# Lecture Notes: Minibinder Design against Ribonuclease P Protein Component

The target is the ribonuclease P protein component from Candidatus Collierbacteria, possibly one domain of it.

Target sequence: MALARAHRLSLRFERDRLNKVGKTVFGKFFTLVVADTPENNKSQSPRLAILLSKKTAPLATDRNKIKRITSALVEDIFSLISPKDYLLIPKKQVLIEDHQSLIEDLKNIFSK

Starting binder sequence: NSHEEMDRFIREMWNNPGLREEAKRFLEYAAKEEGNEEAASVLDIIEGAEDEPDDADLGMALLLTMKEFLRDMAQ

The predicted pose of the binder on its target:
Amino acid sequence: MALARAHRLSLRFERDRLNKVGKTVFGKFFTLVVADTPENNKSQSPRLAILLSKKTAPLATDRNKIKRITSALVEDIFSLISPKDYLLIPKKQVLIEDHQSLIEDLKNIFSK
Amino acid sequence: NSHEEMDRFIREMWNNPGLREEAKRFLEYAAKEEGNEEAASVLDIIEGAEDEPDDADLGMALLLTMKEFLRDMAQ
């Protein structure tokens, strides 16, 4: 299931800001870019986008699967995620890695 | 100033094929020989951006991840 519309980050509109103020956190299976949400857009919930390249997964079905896995994991730990702007960049290994290892990696990078 | 300098350096590297290949070899060495997981992550993103050069979001990811890697190296 895709993230609810209220929790989606629009990279088209936010890219210039993310380029200036985004901070990168490297994980084992995900790379995370974090930025404070602008005051005019602040809410009690995070805003997230998922970015995948064709190099990461050449088949569209695999890219869709990684997005579904990543979205489901984010939903599982949603209460632990601070209300900021996030860009998640999953690695290919997400397709084959066990759920607990992926959850632990996400918890670690979101806590930073 | 240091952020602007890093941004300029990375854009110059990206726009110069020779410098880009040197950067990739450095990242490959760091990833494989030194076990540097950050270097491996940046290398993956560079290769993705090379494959889709018109994707502005991948260009952003390259800039942000390489900048963080370089900052970590300067520590």

Every structure and every binding outcome below is computed from predicted complexes, not measured in a laboratory.

## 1. E68Q

Here E68Q is examined, with the starting design as the template. Binding to the target is predicted to be enhanced by it. Position 68 lies on the binder's helix 4, where the glutamate rests against T24 and F26 of the target. The glutamine touches the same residues. Since neither offers a positive charge, the likely benefit is shedding an unpaired negative charge while staying polar. Q68 enters the template.

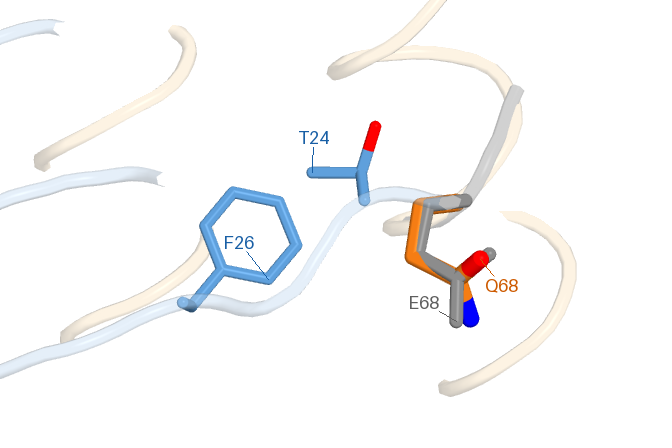
Close-up of E68Q, with the old side chain in gray, the new one in orange and target residues T24 and F26 in blue. The close-ups each come from a single predicted structure, whose polar contacts are dashed; the discussion ignores those that don't recur across predictions.

## 2. T65A + K67R

Applied to this binder, T65A + K67R is predicted to be beneficial for binding the target. Both positions are on helix 4. T65 sits against target F26, and the smaller A65 still does. K67 has only a marginal contact with target N19, whereas the side chain of R67 hydrogen-bonds to the backbone of N19. That new bond may explain the gain, but the changes arrive together and cannot be credited separately. Both join the template.

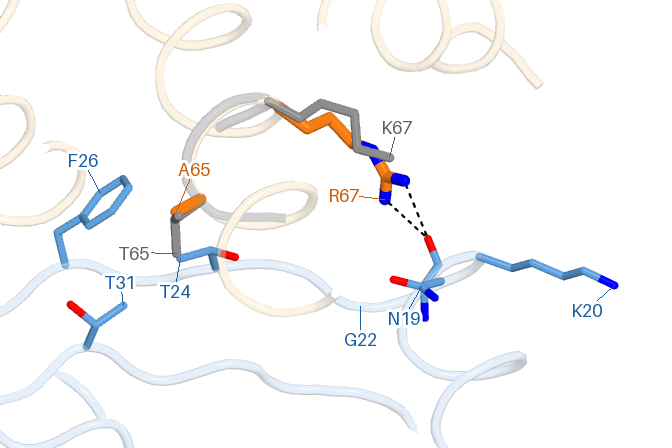
Close-up of T65A and K67R beside target residues including N19, T24 and F26.

## 3. S41A

For S41A, the predicted consequence for complex formation with the target is no real difference. S41, on helix 3, lies against target F26 and hydrogen-bonds to target K91. Alanine keeps the first contact but has no polar group with which to make the second. The hydrogen bond therefore seems to add little to the prediction. The template keeps S41.

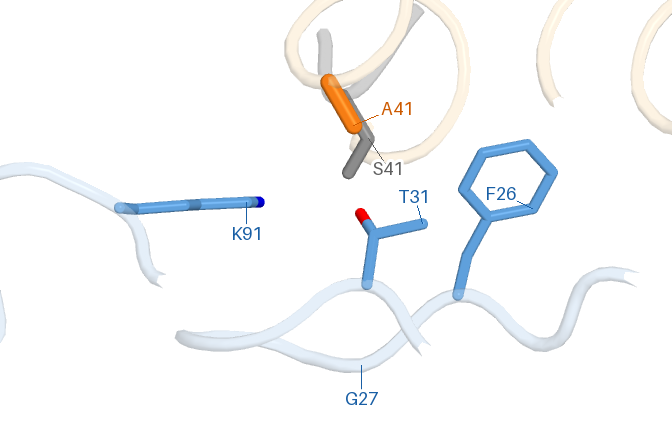
Close-up of S41A near target residues F26, G27, T31 and K91.

## 4. G59I

Here G59I is examined. Binding to the target is predicted to be essentially unaffected by it. G59 is on helix 4 but has no steady contact with the target, and neither does the isoleucine. Elsewhere, the binder's M60 no longer packs against target N19. A large greasy side chain probably matters little here because it meets nothing on the target. The template stays as it was.

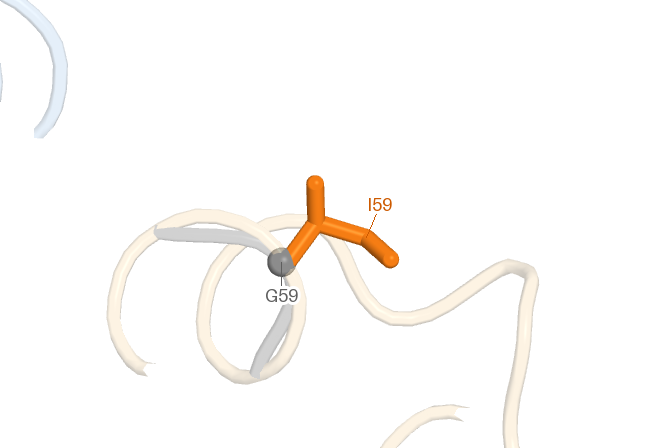
Close-up of G59I, where no target residue is close enough to be drawn.

## 5. E37Y

Applied to this binder, E37Y is predicted to be roughly neutral for binding the target. E37, on helix 3, only grazes target K28 and K91. The tyrosine makes fuller contact, lying against target F26, G27 and K28. Meanwhile, the binder's H3 loses its side-chain hydrogen bond to the backbone of target K20. The new aromatic contact may be offset by that loss and by the loss of a negative charge near lysines. E37 remains in the template.

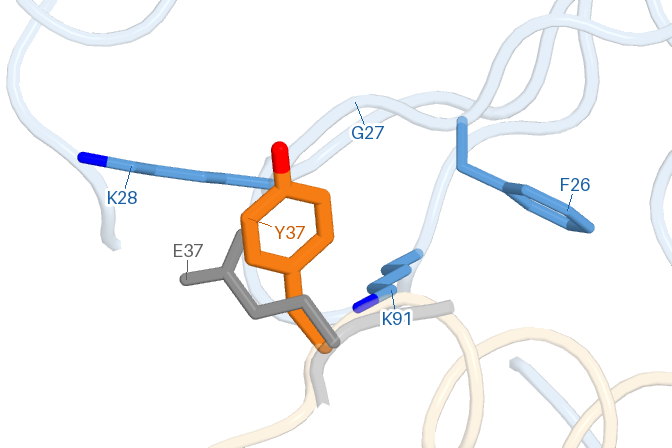
Close-up of E37Y near target residues F26, G27, K28 and K91.

## 6. A65Y

For A65Y, the predicted consequence for complex formation with the target is a large loss. A65 is the small helix 4 residue resting against target F26. With tyrosine there, the prediction no longer settles on a trustworthy arrangement of the two chains, so no new contacts can be read. The likeliest reason is size: a bulky ring replaces a methyl group where the binder already lies close to F26. The template retains A65.

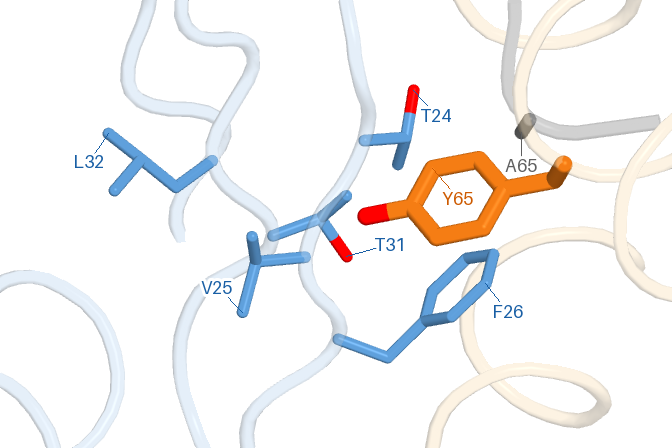
Close-up of A65Y, laid onto the earlier design's pose, near target residues including T24, F26 and T31.

## 7. Q68L

Here Q68L is examined. Binding to the target is predicted to be strongly diminished by it. Q68, on helix 4, touches target T24 and F26. Leucine is similar in size, yet the mutant has no dependable predicted placement on the target. The inference is that this spot needs a polar side chain, which leucine cannot supply. The template keeps Q68.

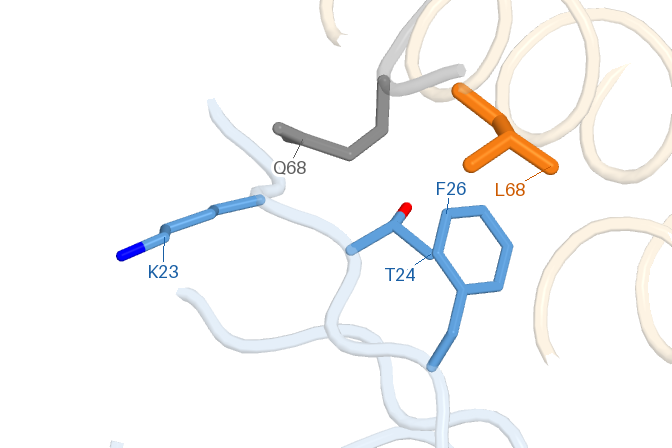
Close-up of Q68L, laid onto the earlier design's pose, near target residues K23, T24 and F26.

## 8. A56M + D57L + A61M + L64E

Applied to this binder, A56M + D57L + A61M + L64E is predicted to be highly detrimental to binding the target. All four positions are on helix 4. In the template, A56 touches target R15; D57 forms a salt bridge with R15 and packs against target L11 and L51; A61 has marginal contact with L51 and I89. L64 packs against target L18, N19, G22 and V33, and its backbone hydrogen-bonds to T24. The mutant yields no reliable complex. A negative charge at 64, beside greasy L18 and V33, is a plausible culprit, but nothing here isolates it. None of the changes is kept.

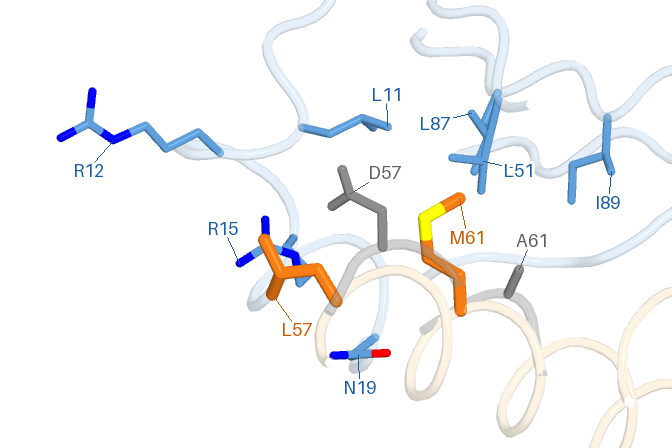
Close-up of D57L and A61M, laid onto the earlier design's pose, near target residues including L11, R15, L51 and I89.

## 9. L63M

For L63M, the predicted consequence for complex formation with the target is no clear difference. L63, on helix 4, barely meets target N19, and methionine does the same. Around it, the binder's R67 gains a hydrogen bond to the N19 side chain, while H3 loses its bond to the backbone of target K20. Swapping one flexible, greasy side chain for another at the margin probably changes little. The template keeps L63.

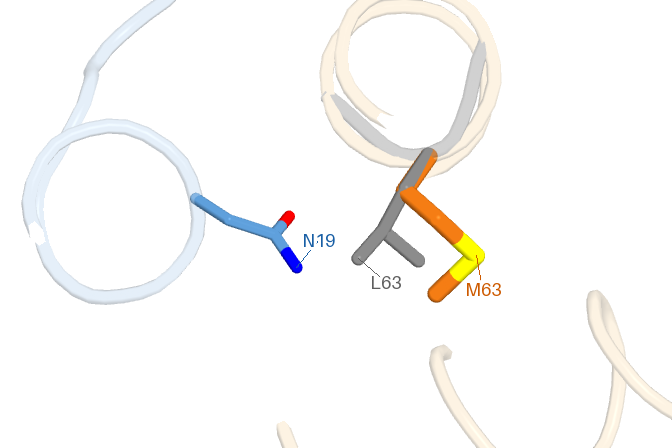
Close-up of L63M near target residue N19.

## 10. S41E + A65F

Here S41E + A65F is examined. Binding to the target is predicted to be greatly diminished by it. In the template, S41 on helix 3 and A65 on helix 4 both rest against target F26, and S41 also hydrogen-bonds to K91. With both changes, no credible pose emerges. The bulk of phenylalanine at 65 is a reasonable suspect, as tyrosine fails there alone; the share due to E41 remains unknown. The template is unchanged.

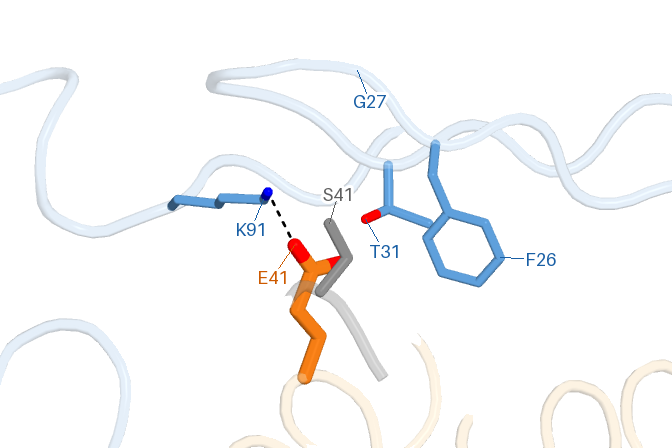
Close-up of S41E near target residues F26, G27, T31 and K91.

## 11. E38L + D44N + D57M + L58Y

Applied to this binder, E38L + D44N + D57M + L58Y is predicted to be severely detrimental to binding the target. On helix 3, E38 lies against target F26 and D44 brushes K91. On helix 4, D57 pairs with target R15 and packs against L11 and L51, while L58 packs against L51 and S53. The mutant has no pose worth interpreting. Methionine cannot pair with R15 as aspartate does, which may contribute, but four simultaneous changes hide the cause. The template stands.

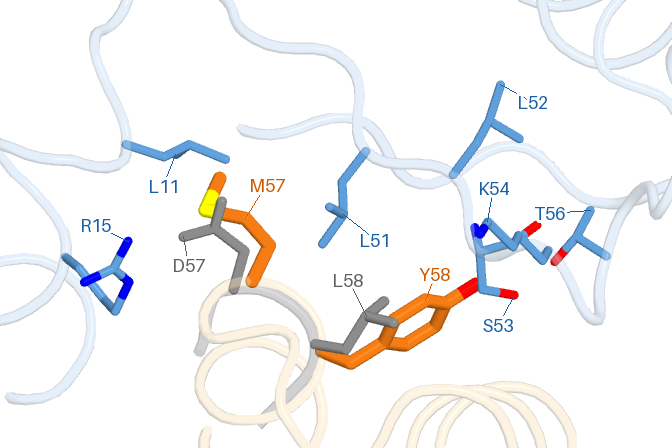
Close-up of D57M and L58Y, laid onto the earlier design's pose, near target residues including L11, R15, L51 and S53.

## 12. E38A + A56P + L63M + L64V

For E38A + A56P + L63M + L64V, the predicted consequence for complex formation with the target is a gain. A38 on helix 3 still rests against target F26, and P56 on helix 4 still touches R15. M63 stays marginal at N19. V64 loses contact with L18 but keeps N19, G22, V33 and its backbone hydrogen bond to T24. Nearby, the binder's E37 now packs on target K28, M60 reaches L87, and R67 hydrogen-bonds to the N19 side chain. L63M alone made no clear difference, so the gain probably needs at least one of the other changes. All four enter the template.

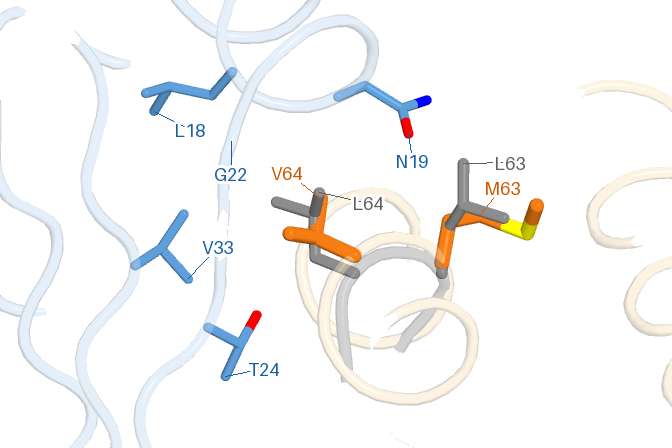
Close-up of L64V and L63M near target residues L18, N19, G22, T24 and V33.

## 13. D51L + E52D + R67A + D72Q

Here D51L + E52D + R67A + D72Q is examined. Binding to the target is predicted to be diminished by it. L51, at the end of helix 3, packs more fully on target K54 and K55. In the loop, D52 gains a salt bridge with K54 but gives up the hydrogen bond to its backbone. On helix 4, Q72 now packs on F26, but A67 loses R67's hydrogen bonds to N19. H3 and Q68 also lose their bonds to the backbones of K20 and T24. The missing arginine may outweigh the new contacts, though the mixture prevents a firm verdict. The template is kept.

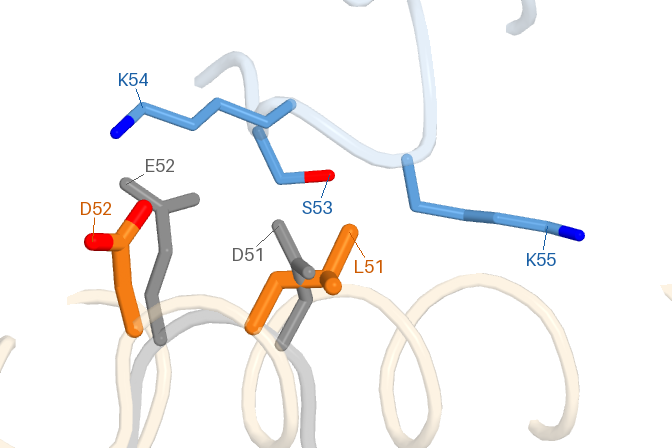
Close-up of E52D and D51L near target residues S53, K54 and K55.

## 14. A38L + E47K + D51R + R67A

Applied to this binder, A38L + E47K + D51R + R67A is predicted to be profoundly detrimental to binding the target. In the template's helix 3, A38 touches target F26, E47 packs on K55, and D51 sits at the edge of K54 and K55. R67, on helix 4, hydrogen-bonds to N19. No convincing complex is predicted for the mutant. New positive charges at 47 and 51 would face target lysines, so repulsion is a likely contributor, not a proven one. All four changes are dropped.

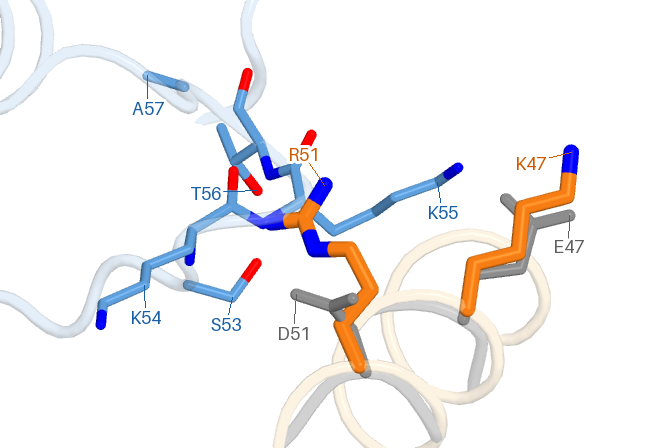
Close-up of D51R and E47K, laid onto the earlier design's pose, near target residues including S53, K54 and K55.

## 15. D57N

For D57N, the predicted consequence for complex formation with the target is little or no difference. D57, on helix 4, packs on target L11 and L51 and forms a salt bridge with R15. Asparagine, nearly the same size, keeps the packing and replaces the salt bridge with a hydrogen bond. That preserved polar link may be why the charge proves dispensable. The template keeps D57.

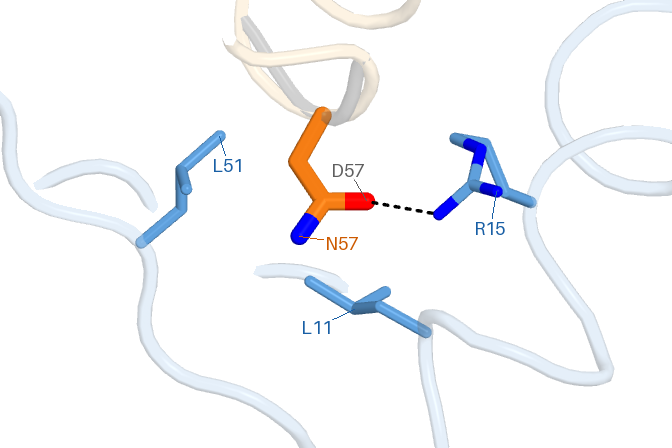
Close-up of D57N near target residues L11, R15 and L51.

## 16. M63T

Here M63T is examined. Binding to the target is predicted to be largely unaffected by it. On helix 4, threonine grazes target N19 just as M63 does, while H3 loses its hydrogen bond to the backbone of K20. A shorter, more polar side chain probably matters little at so slight a contact. M63 stays.

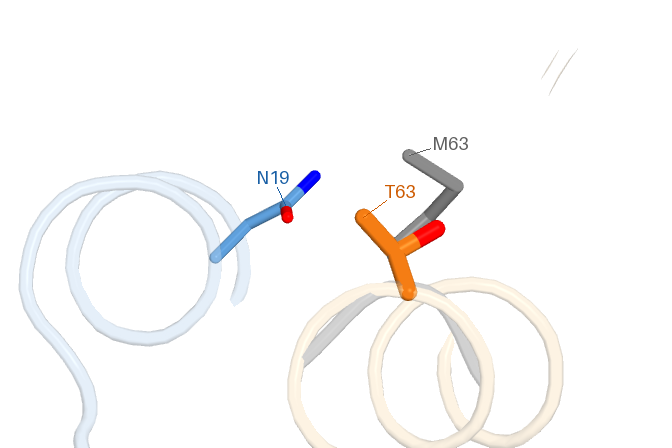
Close-up of M63T near target residue N19.

## The best design

The overall best is the mutant from section 12, predicted to bind far better than the starting design.

Best binder sequence: NSHEEMDRFIREMWNNPGLREEAKRFLEYAAKEEGNEAAASVLDIIEGAEDEPDDPDLGMALMVAMRQFLRDMAQ

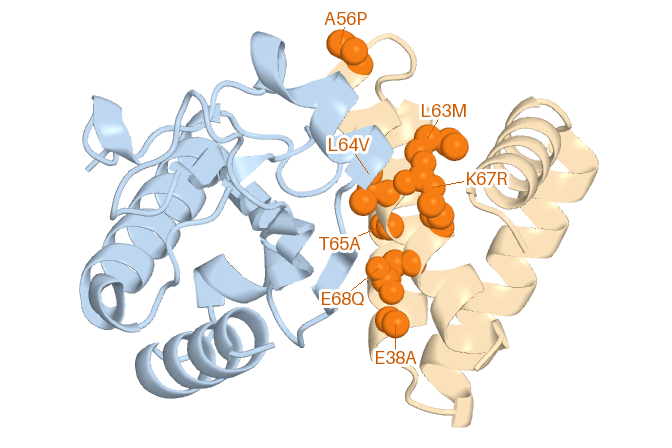
The whole final complex, with the target in pale blue, the binder in pale orange and the side chains that differ from the start as orange spheres.

## What this target wants from a binder

The predictions favor a helix 4 that fits closely and stays polar in the right places. Against target F26, position 65 should be small: tyrosine fails alone, and phenylalanine fails in company. Position 68, beside T24 and F26, favors glutamine over glutamate, and leucine is to be avoided.

Position 64 suits a greasy side chain such as leucine or valine; glutamate appears only in a failed combination. At 57, aspartate or asparagine serves, since each keeps a polar link to target R15. Leucine and methionine there occur only within failed groups. Arginine at 67 is favored for its bonds to N19, although neither its arrival nor its removal was tested alone.

On helix 3, alanine at 38 belongs to a successful group and leucine to failed ones, hinting that small is safer beside F26. Near target K54 and K55, the predictions favor keeping the acidic residues at 47, 51 and 52 and avoiding added positive charge, again with the doubt that comes from combined changes.

Some positions are forgiving. Residues 59 and 63 tolerate quite different side chains, and S41 can lose its hydrogen bond to K91 without clear cost. The broader lesson is to judge a contact by what happens when it changes, not merely by its presence.